The target is a PRC-barrel domain-containing protein from Algoriphagus.

Target sequence: MNTDYHFPISSSTTCHCTIKTARDEKVGKIKDLMIDTETGEVVYAVLAIDEGFLNMGTKLLALPWQAFHFHTQQHDVIIVNVDKEKLEKAPGFDEDNWPSGPQHEFIDDIHTYYGFERRLIKA

Starting nanobody, numbered sequentially along the chain: DVQLVESGGGLVQAGGSLRLSCAASGFTFSDSVMYWGRQAPGKGREWVSGILSDGSFAAYASSVKGRFTISRDNAKNTLYLQMNNLKPEDTALYYCVKAPKEWYLFRHLSEKDGYWGQGTQVTVSS

Predicted structure:
């Protein structure tokens, strides 16, 4: 891996970036980052879908961090490497019903849905 | 009106199998996330499994994963639960549930707001 993607970024800046698909379709914004309190790593991001993208009201999606790639030349753009159809069918939640309790199964389920292996760190 | 009618319950020996069915009407079944829930005697309701509206993805409670399989037939408006290797702990009243939102799959939600059927009794003898 080149060093192009190895840099610090504030959570505030990350949440203000425009999220687009690889086909340049504007999706929305990252609403929040879910951080493992033991390791400090981002476990998943909460993506807030723009009204009109999926025509589904206030749907929130939890996506593994591996699904996001920072644009190398447009510093205010993050690419979500998931096509529109997959996002449309994705299981989600709303503002008042975030995942709670033991989230281990929830995190495994979203990694499975999006096709990412869960990273094994400090079992 | 939303109507959910479960069937296929019964008495089975431990290690056996049952297949539950849920006939759905009064809503567009193919647009809805569906669940199976259960309630054992003297216990609260437990989310067992859920499936996306097109059947492309399903999730399971850890207690049933690998033994139970949820499926749906959108042409027949029917939800299924195949239960294999049944254990006495699986004894419960099993409910078909329509999710309150089209995308609510995950088990973290209390489903008091969902639409529940009347249930079908599953009893597993040792």
């Amino acid at each position: 891996m080149n060093t192009d993607y190895h840099f610090p970024i504030s959570s505030s800046t990350t949440c203000h970036c425009t999220i687009k698909t690889a086909r340049d379709e504007k999706v929305g914004k990252i609403k929040d980052l879910m951080i493992d309190t033991e390791t400090g790593e981002v476990v998943y991001a909460v993506l807030a879908i723009d009204e009109g993208f999926l025509n589904m009201g206030t749907k929130l999606l939890a996506l593994p961090w591996q699904a996001f790639h920072f644009h190398t030349q447009q510093h205010d753009v993050i690419i979500v490497n998931v096509d529109k159809e997959k996002l449309e069918k994705a299981p989600g939640f709303d503002e008042d019903n975030w995942p709670s309790g033991p989230q281990h199964e929830f995190i495994d389920d979203i990694h499975t849905y999006y096709g990412f292996e869960r990273r094994l760190i400090k079992a | 009106d939303v109507q959910l009618v479960e069937s296929g319950g019964g008495l089975v020996q431990a290690g056996g199998s049952l297949r539950l069915s849920c006939a759905a009407s009064g809503f567009t079944f193919s647009d809805s996330v569906m669940y199976w829930g259960r309630q054992a005697p003297g216990k609260g309701r437990e989310w067992v499994s859920g499936i996306l509206s097109d059947g492309s993805f399903a999730a399971y409670a850890s207690s049933v994963k690998g033994r139970f399989t949820i499926s749906r037939d959108n042409a027949k408006n029917t939800l299924y639960l195949q239960m294999n290797n049944l254990k006495p702990e699986d004894t419960a009243l099993y409910y078909c549930v329509k999710a309150p939102k089209e995308w609510y799959l995950f088990r973290h939600l209390s489903e008091k707001d969902g639409y529940w059927g009347q249930g079908t009794q599953v009893t597993v003898s040792s």

All structures and binding effects described here, however plausible, are computed predictions rather than measurements.

The first variant changes binder Phe57 to Asp in CDR2, and Phe106 to Ile, Arg107 to Tyr and Leu109 to Phe in CDR3. Phe57 lies against target Asp109, Thr112 and Tyr113, and binder Phe106 against target Pro91, Phe106, Asp109 and Ile110. Arg107 forms salt bridges with target Glu105 and Asp109, while Leu109 touches target Asn97. Computationally, the variant binds far less favorably than the starting design, which remains the current lead. No reliable pose emerges, plausibly because aromatic packing and charge pairing are removed together.

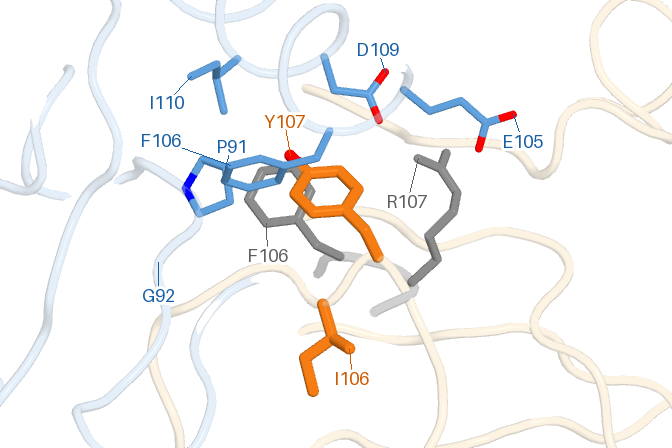
Binder Phe106 to Ile and Arg107 to Tyr overlaid on the starting pose near target Pro91, Glu105 and Asp109, with old side chains gray, new ones orange and target residues blue. Only one of the repeated predictions is pictured each time, with dashes for its possible hydrogen bonds; the text follows the consensus of the predictions, so the two can differ.

The next variant changes CDR3 Leu105 to Phe, Phe106 to Pro and Ser110 to Asn. Leu105 touches only target Pro91, and Ser110 has no stable contact. These replacements are predicted to strengthen binding, and the variant becomes the current lead. Phe105 takes over the patch formed by target Pro91, Phe106, Asp109 and Ile110 and adds a backbone hydrogen bond to target Gly92. Pro106 rests on target Pro91 and Asn110 grazes target Asn97, while binder Asp54 loses its salt bridge to target Lys89. Moving the ring probably lets hydrophobic packing and backbone pairing coexist, although no replacement is isolated.

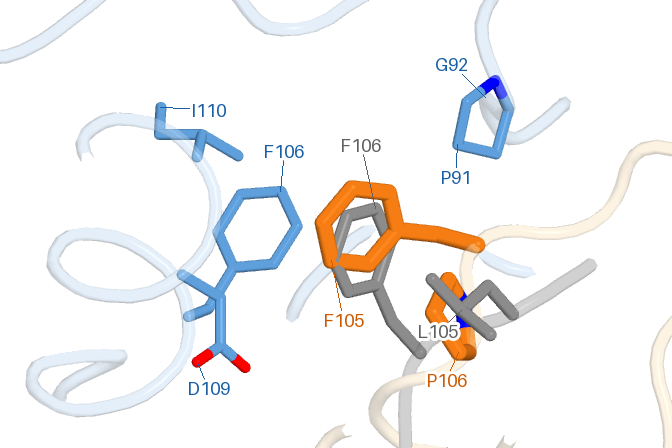
Binder Leu105 to Phe and Phe106 to Pro beside target Pro91, Gly92, Phe106 and Ile110.

In CDR3, Tyr104 to Gln is combined with Phe105 to Leu and Asp113 to Thr. Tyr104 hydrogen-bonds to target Asp94 and packs against target Asn97, which Asp113 only brushes, and Phe105 covers the hydrophobic patch. The modelled grip is far looser than the current lead's. The complex has no dependable pose, perhaps because neither binder position 105 nor 106 now supplies a ring.

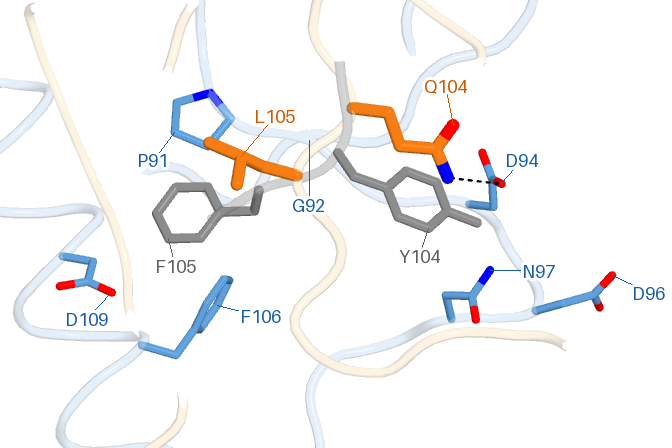
Binder Phe105 to Leu and Tyr104 to Gln near target Pro91, Gly92, Asp94 and Asn97.

Another variant changes binder Phe105 to Leu, Pro106 to Phe and His108 to Tyr. The first two residues share target Pro91, and His108 lightly touches target Asn97. Predicted affinity goes down. Phe106 reoccupies the patch, but the backbone bond from position 105 disappears and Tyr108 finds no lasting partner. The ring seems better placed at 105, though Tyr108 may share the cost.

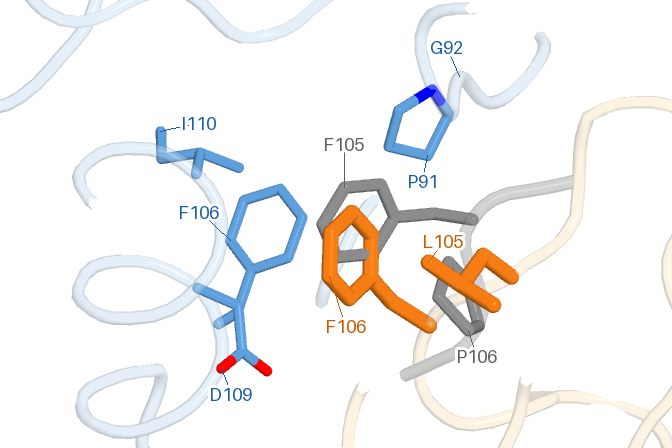
Binder Phe105 to Leu and Pro106 to Phe beside target Pro91, Gly92, Phe106 and Ile110.

Binder Tyr104 to Phe and Phe105 to Met are tested with Leu109 to Phe and Asn110 to Ser. The first pair alters the residues that hydrogen-bond to target Asp94 and fill the patch, while the second pair has little target contact. Computed binding is much lower, with no convincing pose. Flexible methionine may be a poor substitute for a flat ring, but the effects cannot be separated.

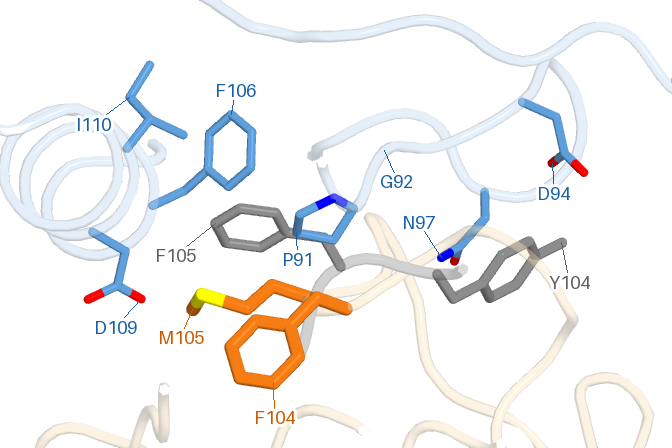
Binder Phe105 to Met and Tyr104 to Phe overlaid on the earlier pose near target Pro91, Asp94 and Phe106.

Binder Arg107 to Leu is tested alone. The arginine lies along target Glu105 and Phe106 and pairs with target Asp109. The predicted consequence for complex formation is a large loss. No trustworthy pose remains, suggesting that this acidic stretch of target helix needs a long, positively charged partner.

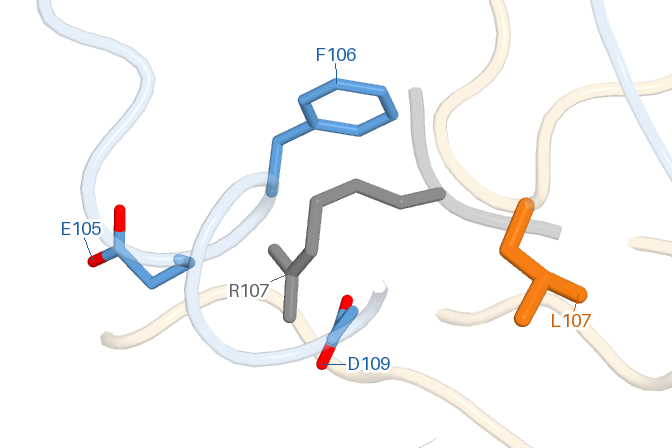
Binder Arg107 to Leu overlaid on the earlier pose beside target Glu105, Phe106 and Asp109.

In CDR2, Ala59 to Val enlarges a residue that only just reaches target Asp109. Computationally, the variant binds more favorably and becomes the current lead. Valine packs against that aspartate, probably filling a small gap.

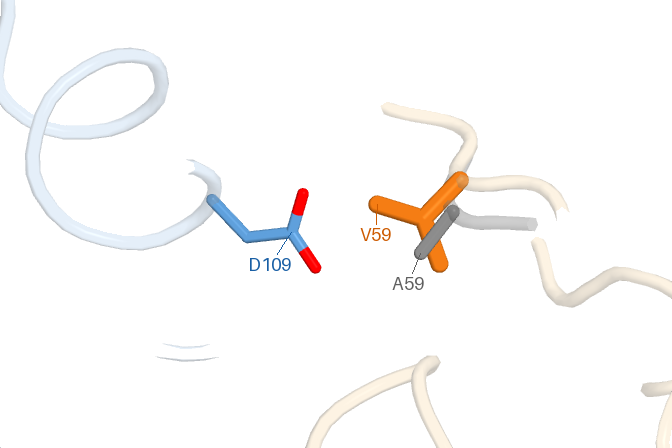
Binder Ala59 to Val beside target Asp109.

Binder Phe57 to Tyr, Tyr104 to Leu and Phe105 to Leu alter the rings that meet target Tyr113, Asp94 and Pro91, respectively. The combination is predicted to weaken binding sharply and yields no reliable pose. The ringless 105–106 pair is again a possible cause.

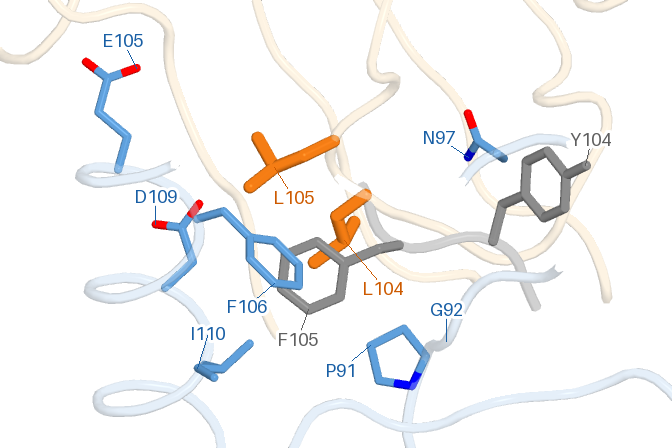
Binder Phe105 to Leu and Tyr104 to Leu overlaid on the earlier pose near target Pro91, Gly92 and Asn97.

Binder Tyr104 to Gln is next tested alone, replacing the ring that contacts target Asp94 and Asn97. The predicted grip is looser than the current lead's. Glutamine merely skims target Pro91 and Gly92, so the lost hydrogen bond and packing likely explain the cost.

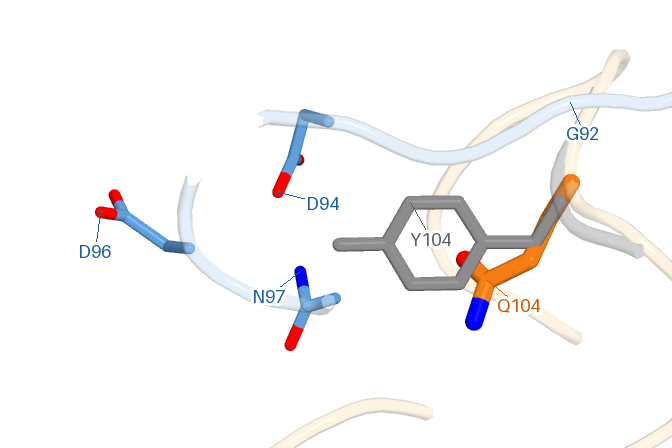
Binder Tyr104 to Gln near target Gly92, Asp94 and Asn97.

The next variant changes binder Leu52 to Ile, Trp103 to Glu, Arg107 to Lys and His108 to Asn. Leu52, in CDR2, packs against target Pro91 and Tyr113. Trp103 covers target Lys59 and Gly92 through Asp94, with a backbone bond to Gly92. Arg107 pairs with target Glu105 and Asp109, and His108 grazes target Asn97. Predicted affinity falls steeply, and the pose is uncertain. Exchanging a broad ring for a negative charge near target Asp94 is one plausible contributor.

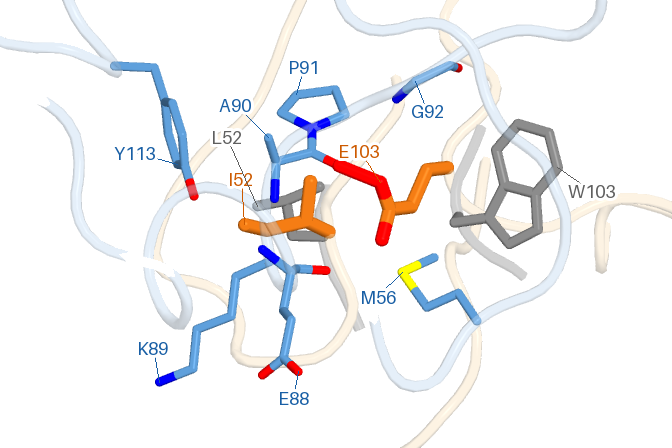
Binder Trp103 to Glu and Leu52 to Ile near target Pro91, Gly92 and Tyr113.

In CDR3, Pro100 to Arg, Tyr104 to Gln, His108 to Leu and Gly114 to Ala are combined. Tyr104 bonds to target Asp94, His108 brushes target Asn97, and the other two lack stable contacts. Computed binding is higher, making this the current lead. Leu108 packs against target Phe93, Pro99 and Phe106, and binder Asn110 gains a hydrogen bond to target Asn97. Gln104 touches only lightly, while Arg100 and Ala114 make no steady contact. Binder Lys101 loses a salt bridge to target Asp94, which now lies near the like charge of binder Asp113. Because Gln104 alone is unfavorable, the hydrophobic packing of Leu108 is the likeliest, though unproven, source of the gain.

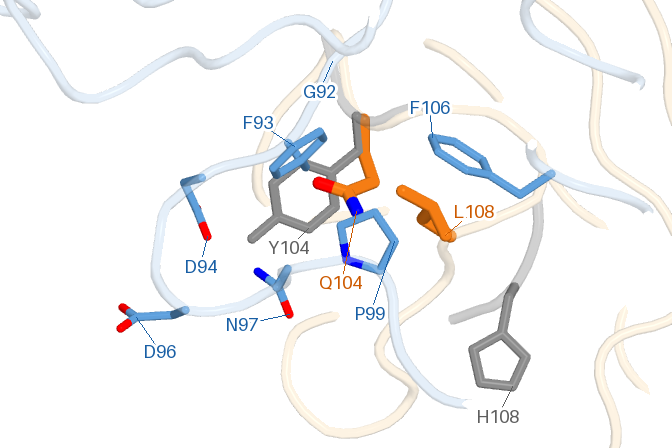
Binder Tyr104 to Gln and His108 to Leu near target Phe93, Asp94, Pro99 and Phe106.

Binder Val59 to Tyr enlarges the CDR2 side chain resting on target Asp109. The modelled consequence for complex formation is a loss. Tyrosine keeps that contact, but binder Phe57 loses its own with the same aspartate, suggesting crowding.

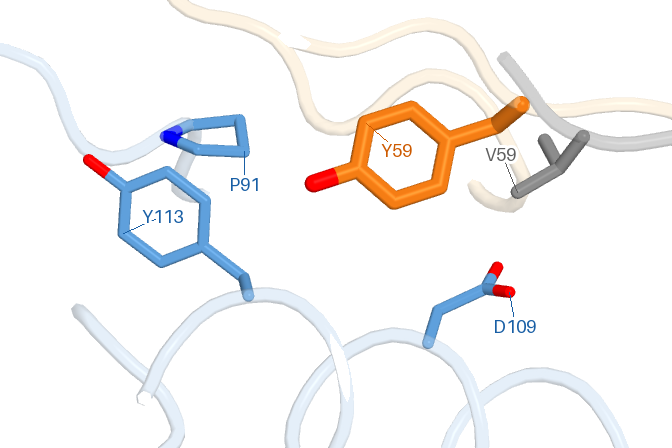
Binder Val59 to Tyr near target Pro91, Asp109 and Tyr113.

Binder Phe105 to Tyr adds a hydroxyl to the ring in the hydrophobic patch. Computationally, the variant binds less favorably than the current lead. Tyrosine keeps the backbone bond to target Gly92 and gains a hydrogen bond to the backbone of target Ala62, but no longer packs against target Asp109. The new bond may not repay the cost of burying a polar group.

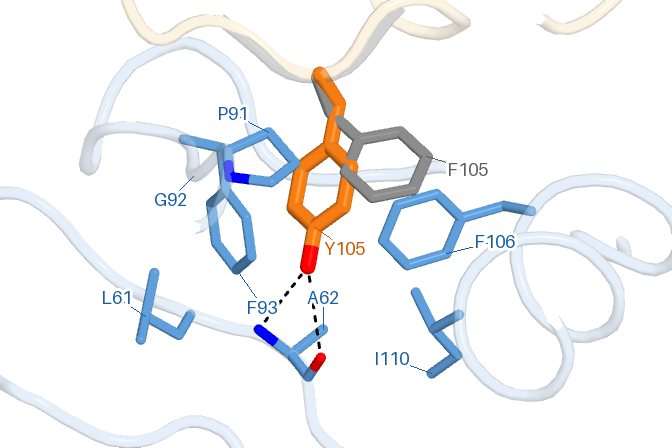
Binder Phe105 to Tyr among target Ala62, Pro91, Phe93 and Ile110.

Binder Phe57 to Gly, Phe105 to Leu and Arg107 to Ile replace residues that all contact the target helix around Asp109. They are predicted to weaken binding greatly. No credible pose results, consistent with losing both rings and the salt bridges.

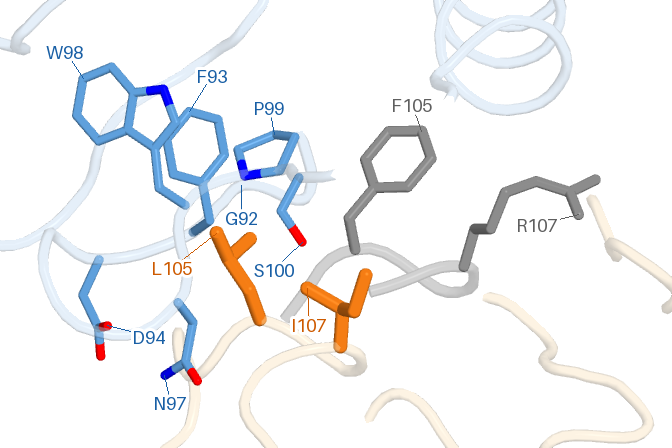
Binder Phe105 to Leu and Arg107 to Ile overlaid on the earlier pose, with target Gly92, Phe93, Asn97 and Pro99.

Another variant changes binder Gln104 to Met, Phe105 to Asp, Arg107 to Lys and Asn110 to Tyr. Gln104 skims the target loop, Phe105 fills the patch, Arg107 pairs with the acidic helix and Asn110 bonds to target Asn97. The modelled grip is far looser, and the pose shifts. Asp105 contacts only target Phe93, Lys107 moves to target Asn97, Met104 makes glancing contact and Tyr110 has none that persists. Binder Trp103 loses its backbone bond and Leu52 its packing, while salt bridges return elsewhere. A charge probably cannot anchor the loop in the hydrophobic patch.

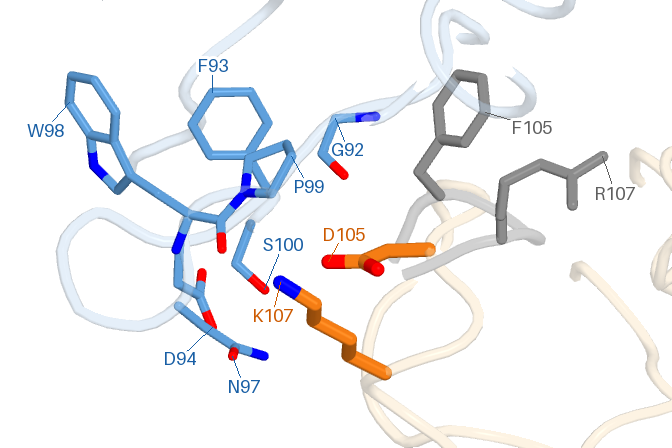
Binder Phe105 to Asp and Arg107 to Lys, with target Gly92, Phe93, Asp94 and Asn97.

The best design overall carries Val59, Arg100, Gln104, Phe105, Pro106, Leu108, Asn110 and Ala114. It is predicted to bind far better than the starting nanobody, with a confidently modelled interface.

Final sequence: DVQLVESGGGLVQAGGSLRLSCAASGFTFSDSVMYWGRQAPGKGREWVSGILSDGSFAVYASSVKGRFTISRDNAKNTLYLQMNNLKPEDTALYYCVKARKEWQFPRLLNEKDAYWGQGTQVTVSS

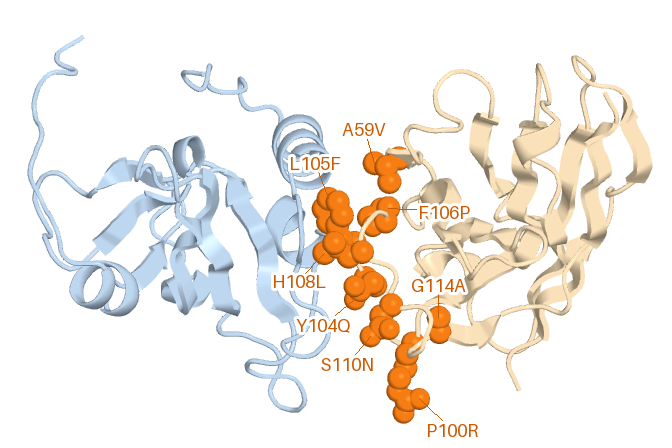
The final complex, with the target pale blue, the binder pale orange and side chains that differ from the start as orange spheres.

The predictions favor a binder that covers the target's Pro91–Pro99 loop and neighboring helix with hydrophobic side chains. Binder Trp103 and Phe105 supply rings and backbone bonds to target Gly92, with Pro106 alongside and Leu108 against target Phe93, Pro99 and Phe106. Binder Arg107 provides the positive charge for target Glu105 and Asp109, and Asn110 a polar partner for target Asn97. In CDR2, Leu52 and Phe57 pack around target Tyr113, while position 59 suits a compact side chain such as valine. The predictions disfavor an uncharged replacement such as leucine at binder position 107, a hydroxyl or loss of the ring at 105, a bulky ring at 59, and exchanging Tyr104 for glutamine without compensating changes.